# Design review: an antibody Fv against heat shock protein 15

The target, heat shock protein 15: MSEQVRLDKWLWAARFFKTRGMAQKAIDGGKVHYNGARTKVSKIVEPGALLALPQGWDRVEVEIIDVSDKRRGASEAQALYRETPASIERRTREAEIRRMDKSMQPPKGRPDRRARRDIQNFQRHQHDDS

The starting Fv, numbered sequentially along each chain: VH: QVQLQQSDAELVKPGASVKISCKASGYTFTSSLMHWVKQKPEQGLEWIGYIIPNRGKTKYNEKFKGKATLTADKSSSTAYMQLNSLTSEDSAVYFCKMWSFDYWGQGTTLTVSS VL: DIVMTQSQKFMSTSLGNRVSVTCKASQNINKYLAWFQQKPGQSPKTLIYSASTRQSGVPDRFTGSGSGTDFTLTINNVQSEDLAEYFCQQFASSPRTFGGGTKLEIK

Here is the predicted structure of the unmutated complex.
Amino acid sequence: MSEQVRLDKWLWAARFFKTRGMAQKAIDGGKVHYNGARTKVSKIVEPGALLALPQGWDRVEVEIIDVSDKRRGASEAQALYRETPASIERRTREAEIRRMDKSMQPPKGRPDRRARRDIQNFQRHQHDDS
Amino acid sequence: QVQLQQSDAELVKPGASVKISCKASGYTFTSSLMHWVKQKPEQGLEWIGYIIPNRGKTKYNEKFKGKATLTADKSSSTAYMQLNSLTSEDSAVYFCKMWSFDYWGQGTTLTVSS
Amino acid sequence: DIVMTQSQKFMSTSLGNRVSVTCKASQNINKYLAWFQQKPGQSPKTLIYSASTRQSGVPDRFTGSGSGTDFTLTINNVQSEDLAEYFCQQFASSPRTFGGGTKLEIK
């Protein structure tokens, strides 16, 4: 028996956003795509659907693995989704380019804020909200 | 190196049941859906359903409700599909697969013959 | 159920040519479509998902296009290893359904 969970609540439960309101704003602003298209906050999520959304410097794509309307610990939240291989590959390649650009040719022009963020390589997997 | 290793081909009589296994390795078993697909020669592919291994929740194509039962054993990283009340229409190759990662098992051929 | 139609069961081409495999849905499925390749004696392999997103490791000579009801898989610069059957599948509605397949032969 599948539970019906709204996308805004699911994103909050999965810890992509600290509040449901932040999730709603991201959806309404067109930053969250469901199966390749803009969507609504009220979209009922289904296991197997693909979500694309911003996470820090990256845009990540995840598959919905399970549904929940409860925000629990980080490990429970991570069990709700999995980043796609294409997303991991793209994110890793972009992070390598960013590292090489900074270390070999420090041109003028790159915003200090990008250079000044905690610039550890982005994790290969989804960002943990813990 | 993700691998999905399915159980061997089966030859069974009408009316019997069979349980096909799909053992996963090279990834965390509970972090992906497991789908099952039927392929008959000349008739193409049919989606049977999926299981969410972490919680054991399933979704079925209505055509296969009552015919197929999907289960998962987290301790052995193995998904199972049981097929009941077999008839010749159940003769096919059956695949397990992960949708997002494009990993298909090698297929299990089921032959139902009197 | 959403019916997926691949009107050509067989297509024949020569090495280096461009070929297009078509798939039509019985109702609007937006971009919720995947393309699979199945070589003789092998399991299927995902080429394209979400209508146009290439799966990791798939050569860029495979491209997907379309939305709504009409979809196309285009194979540029056909190679001998492209001898296979190609299926579309929708995942917009349960049950997920497949097209009947298109066999590509290389002259």
């Amino acid at each position: 028996m599948s539970e019906q969970v709204r996308l805004d609540k699911w994103l909050w439960a999965a810890r992509f956003f600290k509040t449901r309101g932040m999730a709603q704003k991201a959806i309404d602003g067109g930053k969250v795509h469901y199966n390749g298209a803009r969507t609504k906050v009220s979209k009922i999520v289904e296991p197997g659907a693909l979500l694309a959304l911003p996470q820090g410097w990256d845009r990540v794509e995840v598959e919905i693995i399970d549904v929940s309307d409860k925000r629990r610990g980080a490990s429970e939240a991570q069990a709700l989704y999995r980043e796609t291989p294409a997303s991991i590959e793209r994110r890793t390649r972009e992070a390598e380019i960013r590292r090489m650009d900074k270390s070999m040719q420090p041109p003028k022009g790159r915003p200090d804020r990008r250079a000044r963020r905690d610039i550890q390589n982005f994790q290969r997997h989804q960002h943990d909200d813990s | 190196q993700v691998q999905l290793q399915q159980s061997d081909a089966e030859l069974v009589k009408p009316g019997a049941s069979v349980k096909i296994s799909c053992k996963a390795s090279g990834y965390t078993f509970t972090s992906s859906l497991m789908h099952w697909v039927k392929q008959k020669p000349e008739q193409g592919l049919e989606w049977i359903g999926y299981i969410i291994p972490n919680r054991g929740k399933t979704k079925y194509n209505e055509k296969f409700k009552g015919k197929a039962t999907l289960t998962a054993d987290k301790s052995s990283s193995t998904a199972y599909m049981q097929l009941n009340s077999l008839t010749s229409e159940d003769s096919a190759v059956y695949f397990c697969k992960m949708w997002s990662f494009d990993y298909w098992g090698q297929g299990t051929t089921l032959t139902v013959s009197s | 159920d959403i019916v997926m139609t691949q009107s050509q069961k067989f297509m024949s081409t020569s090495l280096g040519n461009r070929v297009s495999v078509t798939c039509k849905a019985s109702q609007n499925i937006n971009k919720y479509l995947a393309w699979f390749q199945q070589k003789p004696g092998q399991s299927p392999k995902t080429l394209i998902y979400s209508a146009s997103t290439r799966q990791s490791g798939v050569p860029d000579r495979f491209t997907g296009s379309g939305s709504g009801t009409d979809f196309t898989l285009t194979i540029n610069n056909v190679q001998s290893e492209d001898l296979a059957e190609y299926f579309c599948q929708q995942f917009a509605s349960s049950p997920r359904t497949f097209g009947g397949g298109t066999k590509l032969e290389i002259k």

All structures and outcomes here were computed, and none was checked by experiment.

## The light chain near target Glu61

The first mutant changed light Tyr49 to Lys and light Ser56 to Asn. The framework tyrosine had rested against target Glu61 and hydrogen-bonded to it, while the serine only grazed target Glu89. This mutant was predicted to bind less avidly than the parent sequence, here the starting design. Neither new residue held a steady contact, and the pose shifted. Lysine offered a complementary charge but apparently could not replace the ring and hydroxyl, although the second substitution may have contributed.

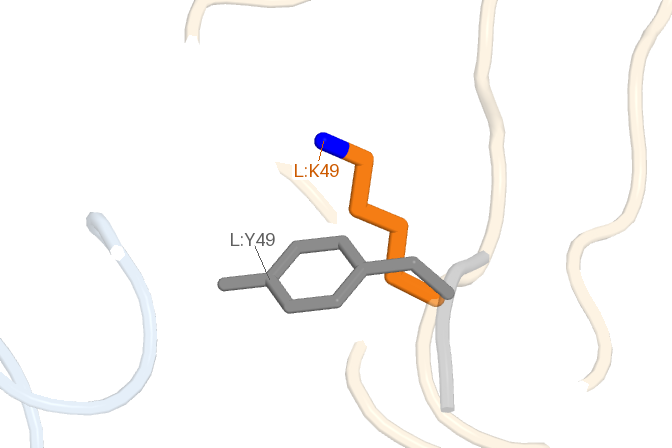
Light Tyr49 to Lys, with the old binder overlaid on the new pose, the old side chain gray and the new orange; target residues, blue elsewhere, are too distant to appear. The close-ups each come from a single predicted structure, whose polar contacts are dashed; the text goes by what most predictions agree on, which may be fewer bonds.

## The heavy loops around target Pro47, Asp66 and Arg82

Heavy Ser31 to Val came with heavy Arg55 to Asn. The serine had brushed target Ile65 and Arg82, and the arginine had formed a salt bridge with target Asp66. Against the parent sequence, the predicted binding advantage went to the mutant, and both substitutions were carried forward. Heavy Val31 packed against target Ala79, and heavy Asn55 hydrogen-bonded to target Asp66. In the shifted pose, salt bridges joined heavy Lys57 to target Asp66 and heavy Asp102 to target Arg82, which heavy Trp99 also touched. The gain could have come from the small nonpolar contact, the rearranged charge pairs, or both.

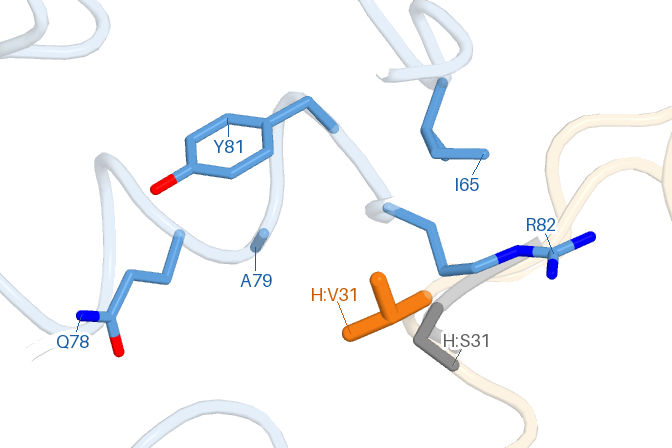
Heavy Ser31 to Val, with target Ile65, Ala79 and Arg82.

Next came heavy Ile52 to Val and heavy Ser100 to Tyr. The isoleucine had touched target Pro47 and Asp66, and the serine had hydrogen-bonded to target Glu63 and the backbone of target Gly48. Predicted affinity was greatly diminished versus the parent sequence. The valine kept the same partners, but the tyrosine traded hydrogen bonds for packing against target Leu50 and Glu63, and the pose moved. A large ring probably fitted this polar site poorly, though it was not tested alone.

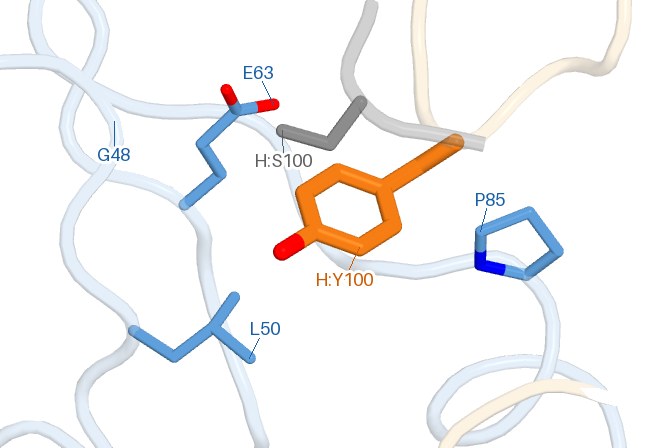
Heavy Ser100 to Tyr, with the old binder overlaid on the new pose beside target Gly48, Leu50 and Glu63.

Heavy Leu33 to Ile was paired with heavy Asp102 to Gly. The leucine had lain against target Pro47 and Ile65, and the aspartate had paired with target Arg82. The mutant was expected to bind less avidly than the parent sequence. Isoleucine kept both contacts, glycine made none, and the shifted pose cost heavy Ser100 its backbone hydrogen bond to target Glu63. Branching nearer the backbone at heavy position 33 may have disturbed the fit, but the two effects could not be separated.

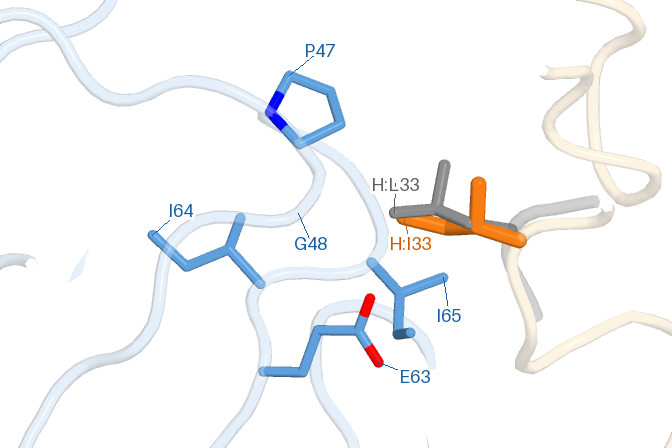
Heavy Leu33 to Ile, with target Pro47, Glu63 and Ile65.

Heavy Tyr50 to Arg and light Arg96 to Lys replaced a ring lying on target Pro47 and a side chain just reaching target Gly48. In modelled binding, the parent sequence held a large advantage. Heavy Arg50 still met the proline, light Lys96 had no stable partner, and heavy Val31 and Trp99 lost contact with target Ala79 and Arg82, respectively. A charged group may have suited the nonpolar proline poorly, or light Arg96 may have mattered more than its faint contact suggested.

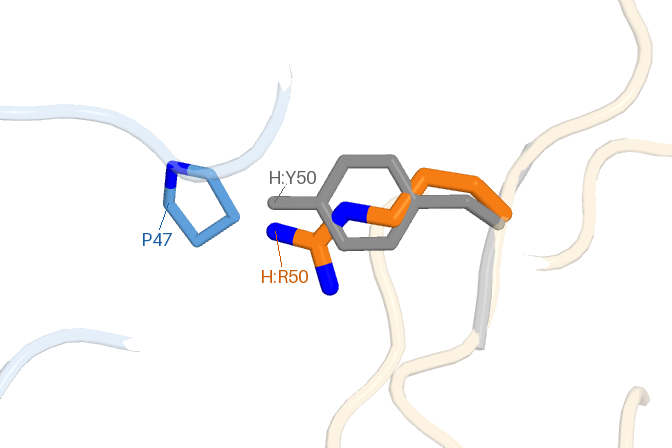
Heavy Tyr50 to Arg, beside target Pro47.

Heavy Leu33 to Val was then combined with heavy Asp102 to Gly, again altering the packing on target Pro47 and Ile65 and the salt bridge to target Arg82. Computed affinity fell far below that of the parent sequence. Valine reached only target Ile65, glycine held no contact, and heavy Ile52 left target Asp66. Since the isoleucine mutant had carried the same glycine, the larger loss suggested that valine was too short to span this hydrophobic patch.

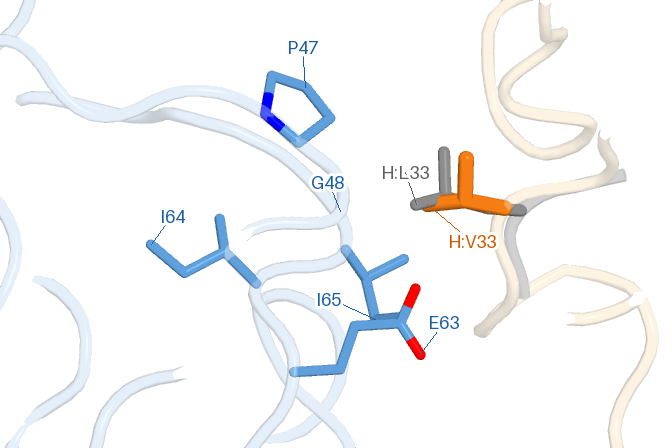
Heavy Leu33 to Val, with target Pro47, Gly48 and Ile65.

## CDR-H3, CDR-H2 and the neighboring light chain

Heavy Trp99 to Ser and light Tyr32 to Ala replaced two aromatics, the first touching target Glu63 and Arg82, the second target Asn35. The mutant was predicted to bind more avidly than the parent sequence and took its place. Heavy Ser99 hydrogen-bonded to target Glu63 as heavy Ser100 gave up its bonds there, and light Ala32 still touched target Asn35. Heavy Met98, heavy Phe101 and light Asn30 gained packing on target Arg82, Glu63 and Ala37, respectively. Together, the smaller side chains may have let their neighbors settle closer.

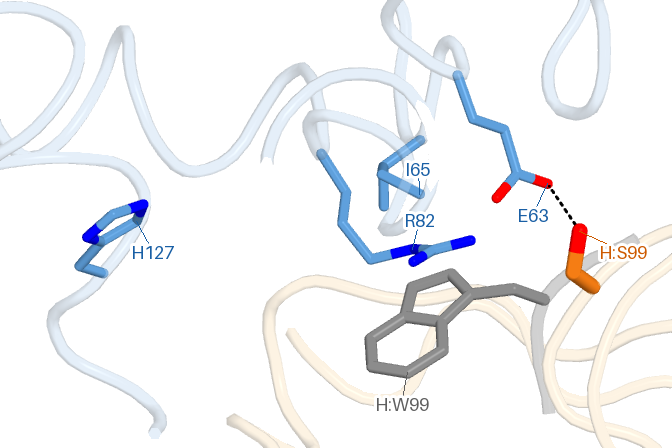
Heavy Trp99 to Ser, with target Glu63, Ile65 and Arg82.

Heavy Tyr50 to Met, made alone, replaced the ring on target Pro47. Against the parent sequence, predicted binding was a tie, and tyrosine stayed. Methionine touched target Pro47 and Met1, while other contacts were both gained and lost. A flexible nonpolar chain seemed to cover the proline adequately.

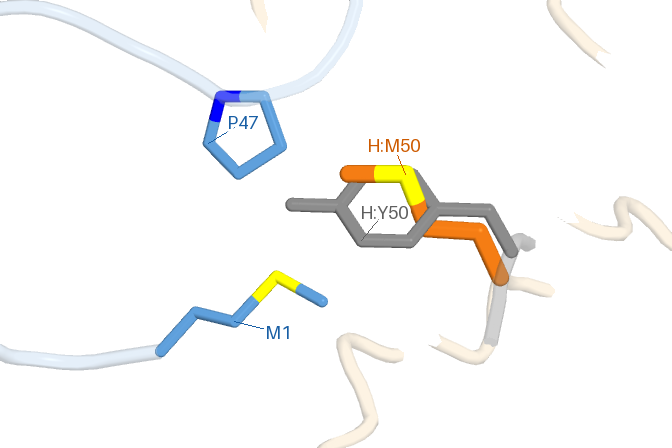
Heavy Tyr50 to Met, with target Met1 and Pro47.

Heavy Asp102 to Gly was next made by itself, at the residue salt-bridged to target Arg82. Predicted affinity improved over the parent sequence, and the substitution was kept. Glycine made no steady contact and nothing was gained elsewhere, so the contacts did not explain the result. It cast further suspicion on the heavy Leu33 substitutions in the earlier pairs, although those mutants had a different parent sequence.

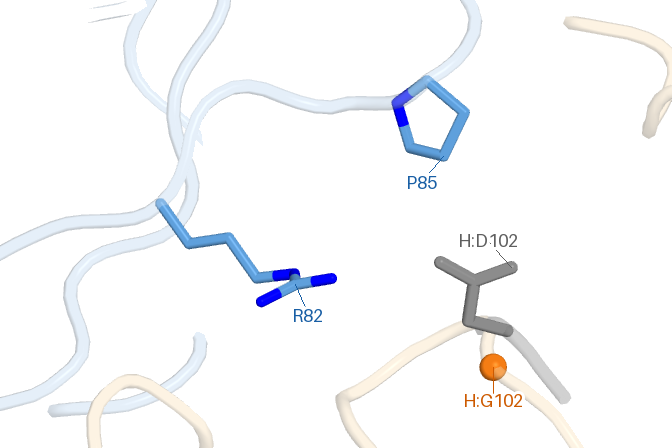
Heavy Asp102 to Gly, with target Arg82 and Pro85.

Heavy Tyr50 to Phe and heavy Asn55 to Arg altered the ring on target Pro47 and the hydrogen bond to target Asp66. The mutant was expected to bind much as the parent sequence did and was not adopted. Phenylalanine kept the proline contact, suggesting that the hydroxyl was dispensable. Arginine formed salt bridges with target Glu3 and Asp66, but heavy Lys57 lost its bridge to that aspartate, so the changes may have cancelled.

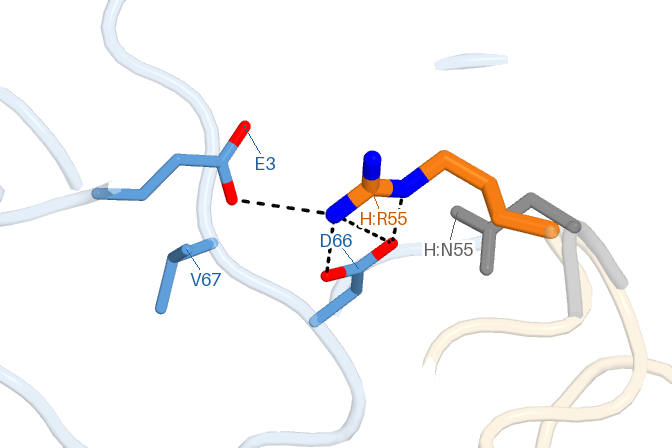
Heavy Asn55 to Arg, with target Glu3, Asp66 and Val67.

## CDR-H1, CDR-L1 and adjoining loops

Heavy Thr28 to Asp came with light Ala32 to Tyr. The threonine had hydrogen-bonded to the backbone of target Asp129, and the alanine had touched target Asn35. Modelled affinity was sharply diminished versus the parent sequence. Heavy Asp28 found no partner, and although light Tyr32 reached target Asn35 and Leu50, light Lys31 lost its backbone hydrogen bond to target Asn35 and its packing on target Gly36. Crowding by the ring and repulsion between the aspartates were both plausible causes.

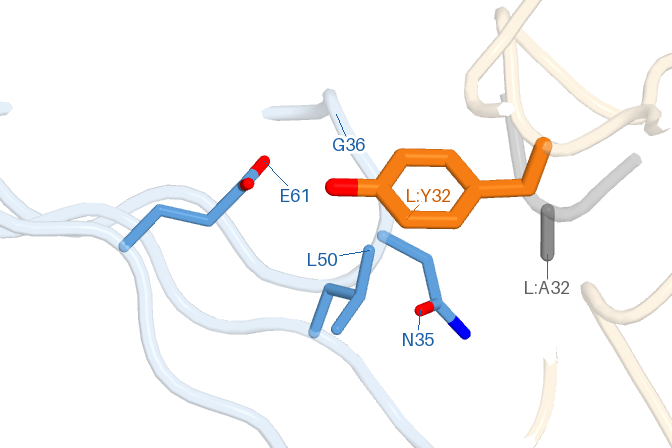
Light Ala32 to Tyr, with target Asn35, Gly36 and Leu50.

Heavy Leu33 to His and heavy Thr58 to Gly changed the residue on target Pro47 and Ile65 and one with no lasting target contact. The predicted binding advantage lay with the parent sequence by a wide margin. Histidine kept both partners and added a hydrogen bond to the backbone of target Ile65, while glycine made no contact. However, heavy Val31, Tyr50 and Lys57 parted from target Ala79, Pro47 and Glu3, respectively. The polar ring may have displaced its neighbors, or glycine may have loosened CDR-H2.

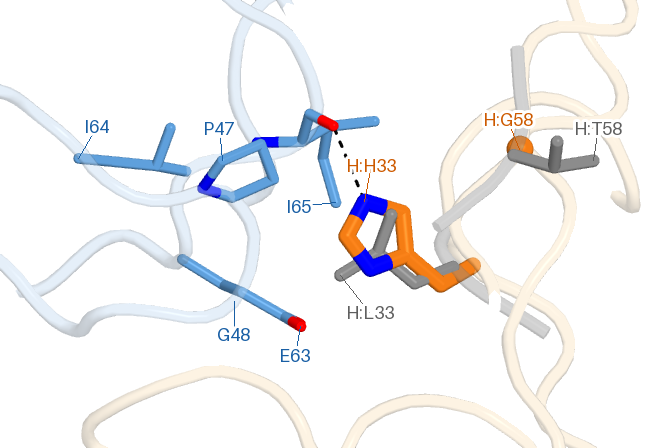
Heavy Leu33 to His and heavy Thr58 to Gly, with target Pro47, Glu63 and Ile65.

Light Lys31 to Arg was paired with light Ser94 to Tyr. The lysine had bonded backbone to backbone with target Asn35 and touched target Gly36, while the serine skimmed target Glu46. Predicted affinity was retained, and the parent sequence stayed. Arginine reproduced the lysine's contacts, probably because they depended little on the side chain. Light Tyr94 hydrogen-bonded to the backbone of target Pro47 as light Arg96 lost that bond, an apparently even exchange.

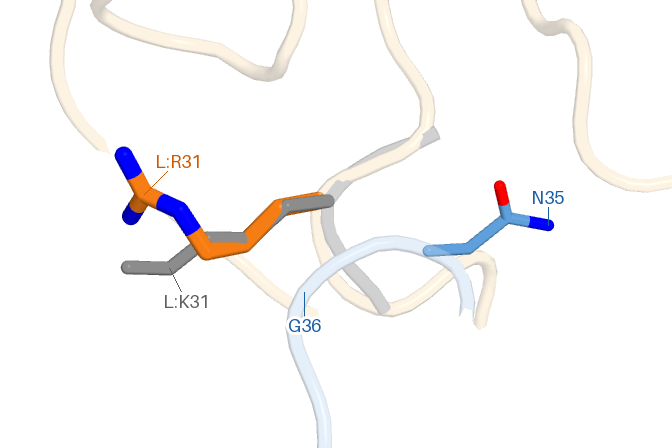
Light Lys31 to Arg, with target Asn35 and Gly36.

Heavy Val31 to Ile accompanied heavy Phe101 to Leu. The valine had touched target Ala79 and His125, its backbone bonding to target Arg82, and the phenylalanine had spanned target Leu50, Glu63, Thr84 and Pro85. The mutant was predicted to bind about as well as the parent sequence, which was kept. Isoleucine packed against target Ala79 and Arg82, and leucine against target Leu50 and Thr84. Preserving hydrophobic character seemed to be enough.

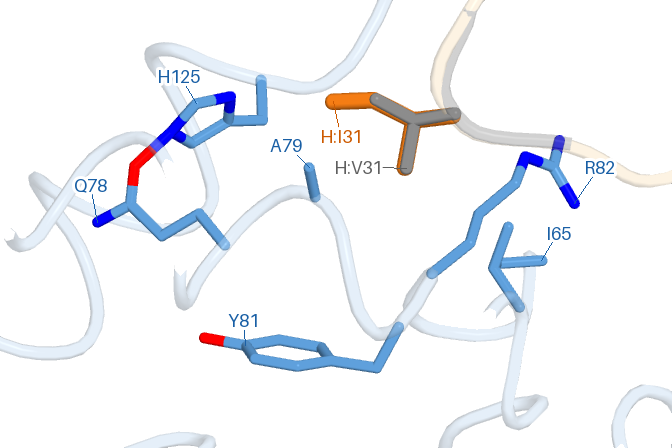
Heavy Val31 to Ile, with target Ala79, Arg82 and His125.

## The whole interface

The best design carried heavy Ser31 to Val, Arg55 to Asn, Trp99 to Ser and Asp102 to Gly, plus light Tyr32 to Ala. It was predicted to bind far better than the starting Fv, with a confidently modelled interface.

Its sequence: VH: QVQLQQSDAELVKPGASVKISCKASGYTFTVSLMHWVKQKPEQGLEWIGYIIPNNGKTKYNEKFKGKATLTADKSSSTAYMQLNSLTSEDSAVYFCKMSSFGYWGQGTTLTVSS VL: DIVMTQSQKFMSTSLGNRVSVTCKASQNINKALAWFQQKPGQSPKTLIYSASTRQSGVPDRFTGSGSGTDFTLTINNVQSEDLAEYFCQQFASSPRTFGGGTKLEIK

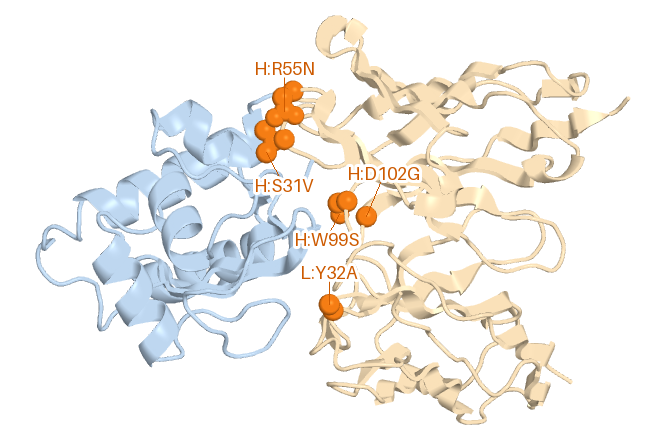
The final complex, with the target pale blue, the binder pale orange and side chains differing from the start as orange spheres.

The predictions favored nonpolar cover over target Pro47 and Ile65, with leucine at heavy 33 and tyrosine, phenylalanine or methionine at heavy 50. They also favored hydrophobic residues at heavy 31 and 101, facing target Ala79 and Leu50. The preferred polar contacts came from serines at heavy 99 and 100 near target Glu63, heavy Asn55 and Lys57 at target Asp66, and light Tyr49 at target Glu61. Small residues suited light 32 and heavy 102, although only the glycine's benefit was isolated.

The changes to avoid, all modelled in pairs, were isoleucine, valine or histidine at heavy 33, a charge at heavy 28, heavy 50 or light 49, and large rings at heavy 99, heavy 100 or light 32. An added hydrogen bond or salt bridge did not reliably improve predicted binding when a neighbor lost its own.